# Nanobody design against a Thermoprotei DUF87 domain-containing protein

Target sequence: MLKSFKILIIGDVRRGKTTLTSKLVDVLAQLCGEDRITVLDFAPDYGGVGSRVSIRSKVRILRPEGLKAPRLMARNCSELWDYVRVNRSLTEEALRKYMSDPTPVLVINDLSIHLHTGDLSLLLKVMELPVLFIANSYYGDTLRDDCGLSDIERKTVEELMSRVDYIWRL

Starting nanobody, numbered sequentially: QVQLVESGGGLVRPGGSLRLSCAASGSISSLGLVGWYRQAPGKQRELVARITRSGLTYYADSVKGRFTISRDNAKNAVYLQMNSLKPEDTAVYYCNAQDLDDDDGDYWGQGTQVTVSS

This is the structural model for those sequences.
Amino acid sequence: MLKSFKILIIGDVRRGKTTLTSKLVDVLAQLCGEDRITVLDFAPDYGGVGSRVSIRSKVRILRPEGLKAPRLMARNCSELWDYVRVNRSLTEEALRKYMSDPTPVLVINDLSIHLHTGDLSLLLKVMELPVLFIANSYYGDTLRDDCGLSDIERKTVEELMSRVDYIWRL
Amino acid sequence: QVQLVESGGGLVRPGGSLRLSCAASGSISSLGLVGWYRQAPGKQRELVARITRSGLTYYADSVKGRFTISRDNAKNAVYLQMNSLKPEDTAVYYCNAQDLDDDDGDYWGQGTQVTVSS
Repeated sequence: MLKSFKILIIGDVRRGKTTLTSKLVDVLAQLCGEDRITVLDFAPDYGGVGSRVSIRSKVRILRPEGLKAPRLMARNCSELWDYVRVNRSLTEEALRKYMSDPTPVLVINDLSIHLHTGDLSLLLKVMELPVLFIANSYYGDTLRDDCGLSDIERKTVEELMSRVDYIWRL
Repeated sequence: QVQLVESGGGLVRPGGSLRLSCAASGSISSLGLVGWYRQAPGKQRELVARITRSGLTYYADSVKGRFTISRDNAKNAVYLQMNSLKPEDTAVYYCNAQDLDDDDGDYWGQGTQVTVSS
């Protein structure tokens, strides 16, 4: 059985993570077929201009509705953690749906939305299913908070870096 | 395009207070992040306080409980109330605003000097 090759694309806001991810999906679709790729798009609805993937290929895309940008939309820490909990429920649902019908290629846009709880256990199981795993995640200093979220996010992304084969810094 | 102009800096004794203001020439209501940085001589610029469009605040540990950031979208202004000032707060204070939808949307003011000395 081929081992999964795992790529993590990281960077601060607006460093081109989503654009790069979108281009990679379209290239992979040409190389190995549209039916062999699943994209999980965790980009929140915020400000009408999102970091949603823009893909020309007809690949399976799972995009949960109702994702929030906790640090940008919350008015206080209580609301921020409510958004994190709602996001986690939605991202877990998408991950479990992938697990029920996996494809050889898995791509995740805006993985940090899932990482805000600090719990990698479900993601680590999912990462073993494809032969190629690609995810992008926020990793920067622009988004900060006094609720503990940014600290958990940074620590969790750093832990995930030790579990992938290649780190693509933007 | 947004232009930012700071005011309210000056010389103050330890324990004193100052209120910094940042006036914007364009609308700040659509900008995701606005805040204050400071730079002391020979040190790197550091984030002091930030407030999001929704009103969520962040403070550096060194200023928590002493500084309060606020924004007034109607006046296109951001404020930093600085209480219980210490000599280590001496720095040039910069207003910053970021448009997260624009790669070039990182705007800075010219800075205002705050000096805390007896």

All structures here are computed, and every gain or loss in binding reflects a prediction about the interface rather than a measurement.

## Mutant 1

The starting nanobody is the reference. Its L33 (CDR1) packs against target L72 and T142, and L31 has no steady partner. In CDR3, Q98 grazes target T142 and D103 grazes R14. What do L31M, L33I, Q98D and D103E do?

Result: Predicted binding is about the same, so the reference stays. I33 keeps leucine's contacts, while M31 and E103 find no steady partner. D98 forms a salt bridge with target R14, but the set brings no net gain.

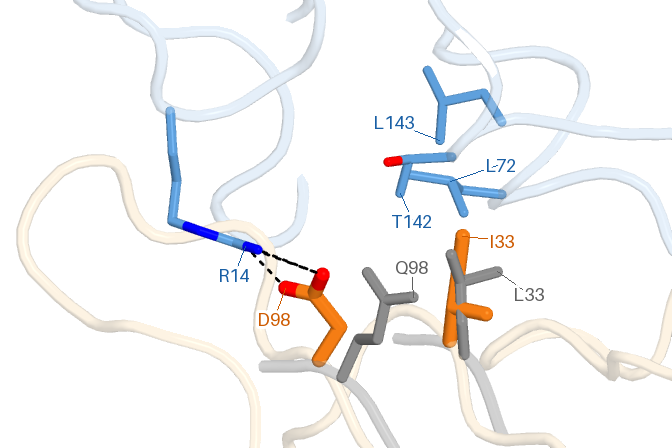
L33I and Q98D near target R14, L72 and T142, with old side chains gray, new ones orange and target residues blue. In every panel, a dashed line is a polar contact in that particular model; the discussion ignores those that don't recur across predictions.

## Mutant 2

In CDR2, S54 hydrogen-bonds to the target backbone at L72 and A74, L56 rests on target R71 and N76, and Y59's backbone bonds to target D146. How does the nanobody fare with L33K, S54R, L56M and Y59L?

Result: It is a much poorer predicted binder, with no reliable placement on the target. Long, charged side chains at 33 and 54 may fit badly around target L72.

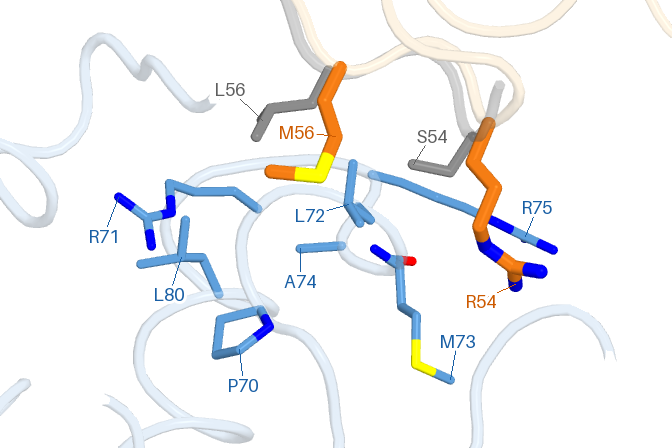
L56M and S54R overlaid on the reference pose, near target R71, L72 and A74.

## Mutant 3

Binder T52 only brushes target R71, L72 and A74, while S54 bonds to that stretch of backbone. What follows from T52F and S54G?

Result: This is a better predicted binder and becomes the reference. F52 packs against target R71, L72 and L143, and G54 makes a backbone-to-backbone hydrogen bond with L72. The ring probably fills an underused hydrophobic patch while glycine lets the loop sit close, though their contributions cannot be separated.

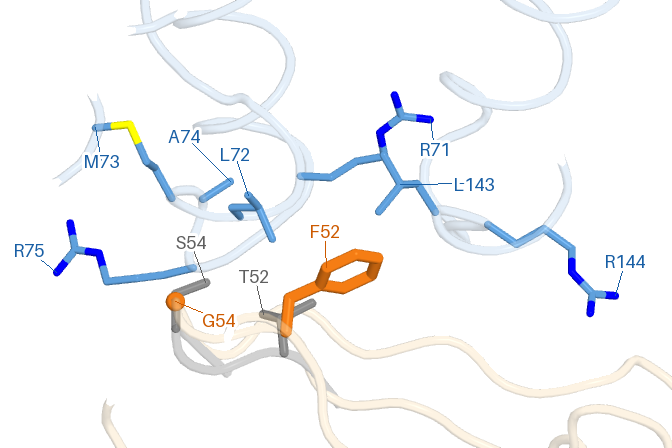
S54G and T52F among target R71, L72, A74 and L143.

## Mutant 4

Binder G54 now bonds to target L72, Y58 lies against target R144, D145 and D146, Y59 bonds to D146, and D103 skims R14. What happens with G54T, Y58Q, Y59P and D103G?

Result: Predicted binding is far poorer, and the pose is uncertain. Proline has no backbone NH to offer target D146, and threonine may crowd the loop, but any of the changes could contribute.

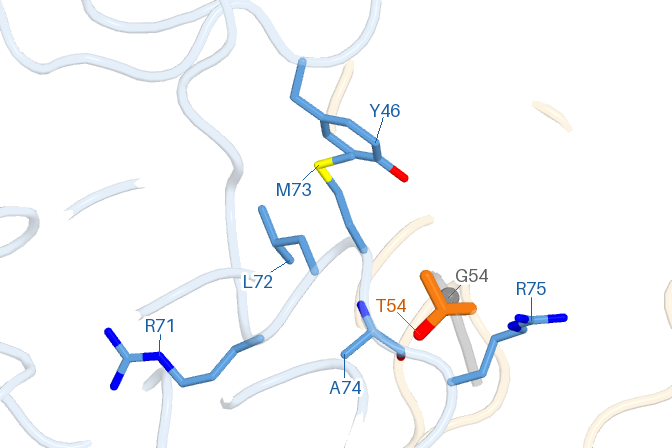
G54T overlaid on the reference pose, beside target L72, M73 and A74.

## Mutant 5

Binder F52 contacts target R71, L72 and L143, with G54 bonded to L72. What is the effect of F52L and G54S?

Result: The pair gives a much poorer predicted binder. L52 reaches only target L72, and S54 bonds to the A74 backbone instead of L72. Hydrophobicity alone seems insufficient at 52, although the serine may share the blame.

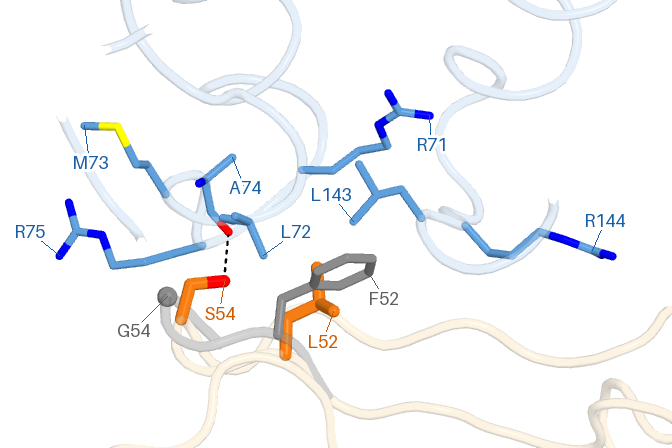
G54S and F52L near target R71, L72, A74 and L143.

## Mutant 6

Binder G32 and L33 lightly touch target L72, L33 also brushes T142 and L143, and G105 grazes R14. G54 holds the L72 backbone. Where do G32S, L33R, G54R and G105P lead?

Result: The mutant is a far poorer predicted binder and cannot be placed with confidence. As in mutant 2, positive charges at 33 and 54 may suit the surroundings of target L72 badly. Losing three glycines could also strain the loops.

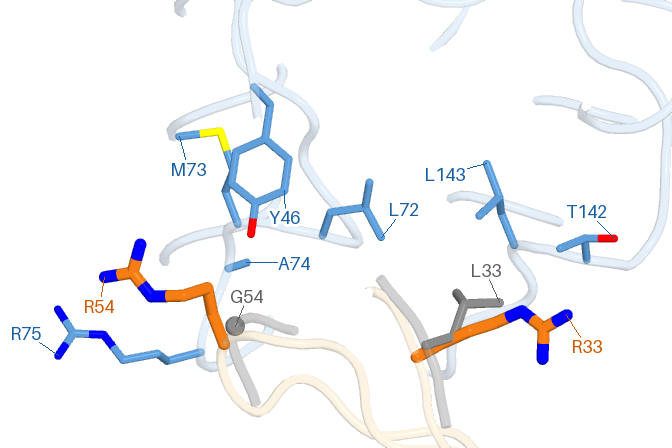
G54R and L33R around target L72, M73, T142 and L143.

## Mutant 7

Binder F52 sits on the target's L72 patch, G55 skims A74 and R75, L56 packs against N76 and C147, and D103 grazes R14. What comes of F52K, G55V, L56F and D103E?

Result: Again the predicted binder is much poorer, with no dependable pose. A likely contributor is lysine replacing the ring, putting positive charge near target R71 and two leucines.

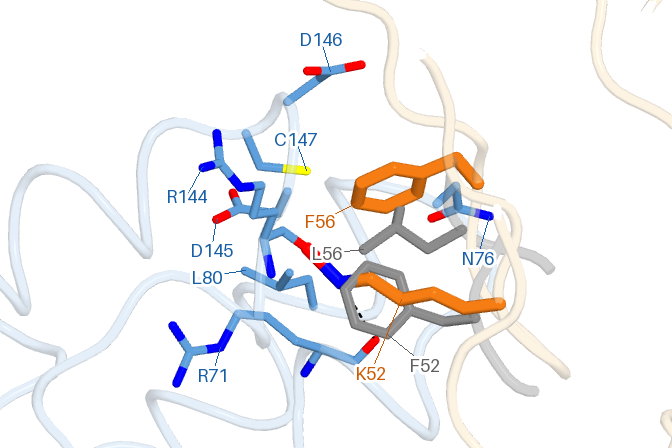
L56F and F52K near target R71, N76, R144 and C147.

## Mutant 8

Binder G54 and G55 lie along target L72 to R75, Y59 bonds to target D146, and D101 contacts target V49. How do G54V, G55F, Y59N and D101L perform?

Result: They make a far poorer predicted binder. V54 packs against target M73 and R75 but loses the L72 bond, and F55 finds no steady partner. N59 keeps the D146 bond, and L101 meets target G47 and G48. The CDR2 turn may need glycine's flexibility more than added bulk.

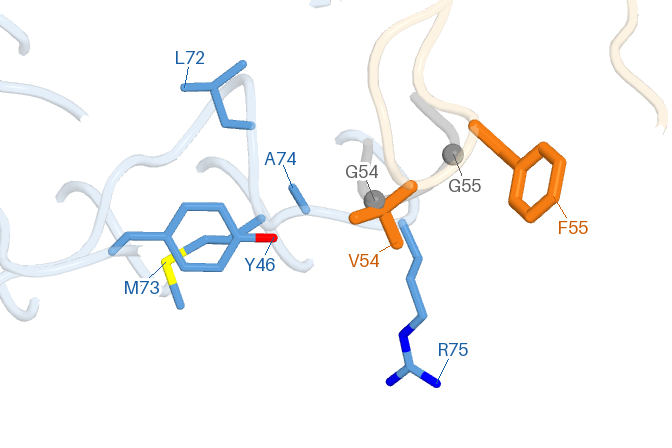
G54V and G55F beside target L72, M73, A74 and R75.

## Mutant 9

Binder L56 rests on target N76 and C147, and Q98 hydrogen-bonds to target R14. What happens when L56D and Q98E make both acidic?

Result: Predicted binding is much poorer, and no trustworthy pose emerges. Since an acid at 98 is tolerated in mutant 1, suspicion falls on D56, which replaces nonpolar packing with a charge near target D145 and D146.

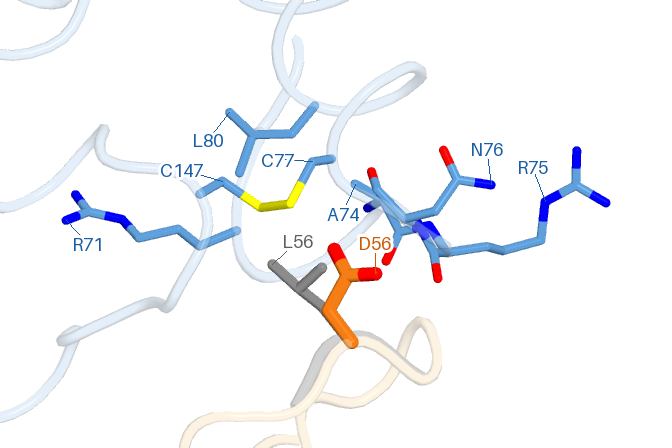
L56D overlaid on the reference pose, near target N76, L80 and C147.

## Mutant 10

With binder L56 still on target N76 and C147, and Q98 on R14, what do L56Y and Q98L do?

Result: This mutant is a much poorer predicted binder. Y56 bonds to the target backbone at A74 and D146 and packs against R75, N76, D145 and C147. However, L98 cannot hydrogen-bond to R14, and binder Y59 loses its D146 bond. Those losses may outweigh the added contacts.

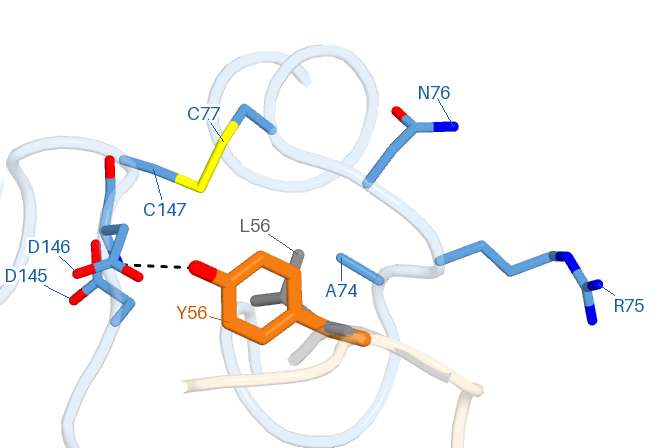
L56Y among target A74, R75, N76, D146 and C147.

## Mutant 11

Binder F52 and L56 pack against the target around L72 and C147, while G55 and T57 just touch A74 and D146, respectively. What is the outcome of F52M, G55V, L56K and T57N?

Result: A far poorer predicted binder emerges, its position unresolved. Removing the ring and charging position 56 plausibly disrupt both packing sites.

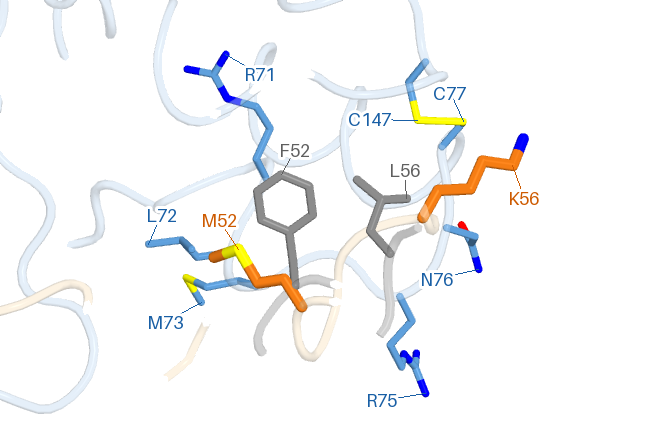
L56K and F52M overlaid on the reference pose, near target R71, L72, N76 and C147.

## Mutant 12

In CDR3, D102 and G105 each make only glancing contact with target R14. How do D102N and G105N affect the design?

Result: It is a poorer predicted binder. N102 has no steady partner, and N105 still grazes R14. The contacts do not explain the drop, though lost charge or flexibility could matter.

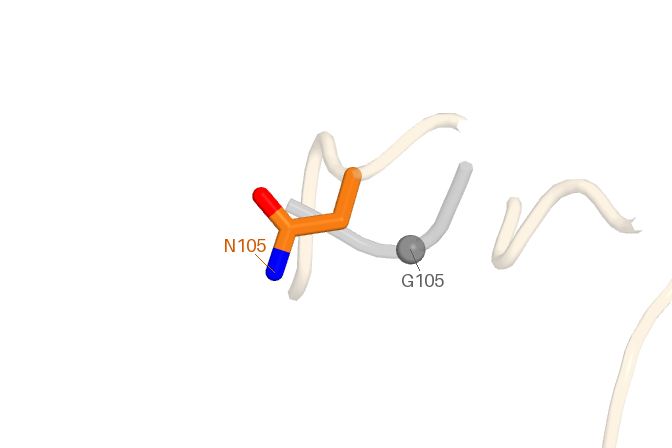
G105N, with no target residue close enough to be drawn.

## Mutant 13

Binder R53 leans on target Y46, L56 on N76 and C147, and D101 on V49, while D103 brushes R14. What do R53S, L56I, D101N and D103P bring?

Result: The mutant is a better predicted binder and replaces the reference. S53 bonds to the target's L72 backbone, and I56 adds A74 and L80 to leucine's contacts. Binder T57 gains a backbone bond with target D146, while N101 and P103 touch the target only lightly. A snugger CDR2 is the likely reason, though no change is tested alone.

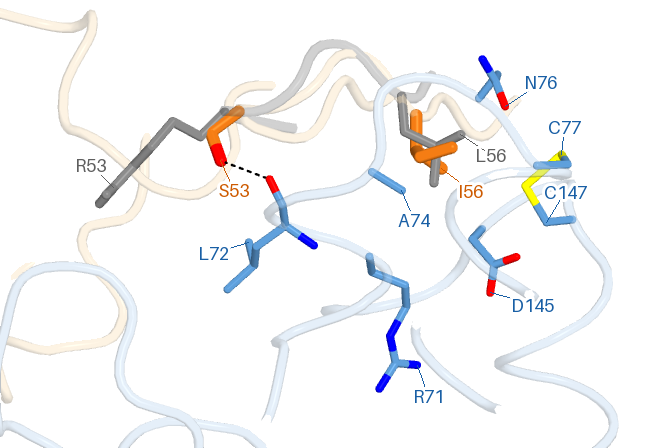
L56I and R53S near target L72, A74, N76 and C147.

## Mutant 14

Binder S53 bonds to target L72, and I56 packs against A74, N76, L80 and C147. Y58 and Q98 hydrogen-bond to target R144 and R14, respectively. What follows from S53R, I56L, Y58N and Q98G?

Result: Predicted binding is far poorer. R53 returns to target Y46, L56 misses L80, N58 bonds to D146 instead of R144, and G98 scarcely reaches R14. Binder T57 also loses its backbone bond. The cost is probably spread over several of these losses.

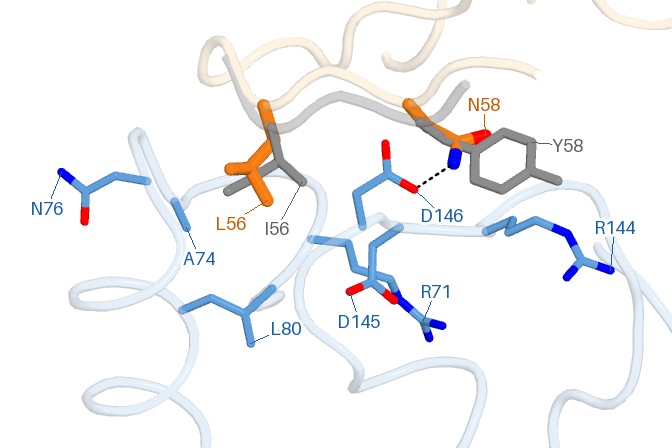
I56L and Y58N near target N76, L80, R144 and D146.

## Mutant 15

In CDR1, L33 grazes target T142 and L143, and V34 has no steady target contact. What do L33I and V34M do?

Result: They yield a better predicted binder, which becomes the reference. I33 additionally brushes target L72, M34 has no steady partner, and binder R50 gains a bond to the target's D141 backbone. That bond and I33 both appear in mutant 1 without net benefit, so the contacts leave the gain largely unexplained.

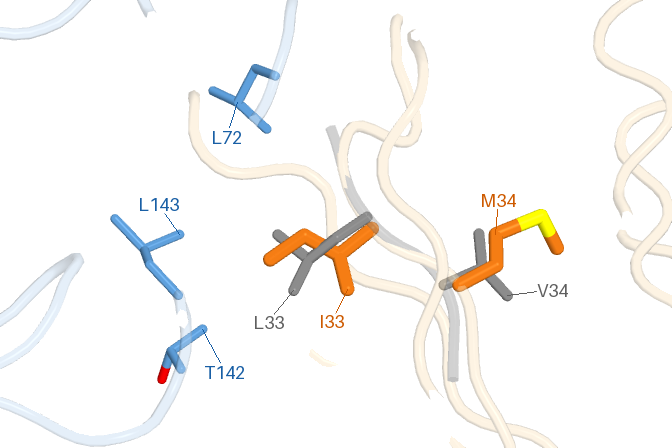
L33I and V34M near target L72, T142 and L143.

## The best design and what the target favors

Mutant 15 is the best overall, a far better predicted binder than the start, with a confidently modelled interface. It carries L33I, V34M, T52F, R53S, S54G, L56I, D101N and D103P.

Final sequence: QVQLVESGGGLVRPGGSLRLSCAASGSISSLGIMGWYRQAPGKQRELVARIFSGGITYYADSVKGRFTISRDNAKNAVYLQMNSLKPEDTAVYYCNAQDLNDPDGDYWGQGTQVTVSS

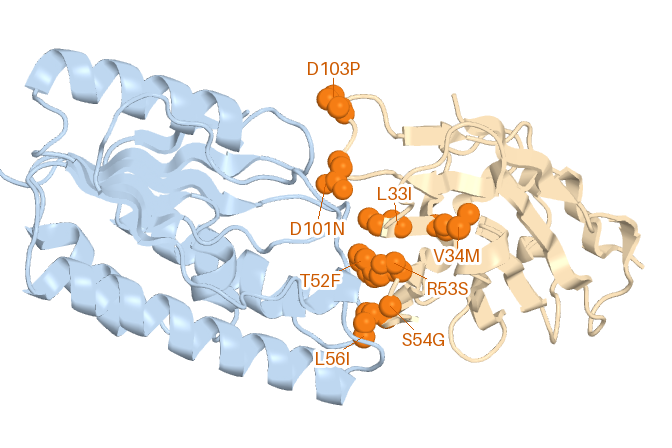
The final complex, with the target pale blue, the binder pale orange and side chains differing from the start as orange spheres.

CDR2 carries most of the interface. The predictions favor phenylalanine at 52 against target R71, L72, L143 and R144, serine at 53 and glycine at 54 bonding to the L72 backbone, and isoleucine at 56 against A74, N76, L80 and C147. Binder R50 holds the target backbone at D141 and T142, Y58 engages R144, and the T57 and Y59 backbones join K64 in binding D146. In CDR3, polar Q98 meets target R14, nonpolar L100 covers V13 and L72, and N101 bonds to G47.

The predictions disfavor charge at 33, 52 or 56, aromatic rings at 56, bulk at 54 or 55, and proline at 59. Each comes only in combination with other changes, so these warnings are inferences.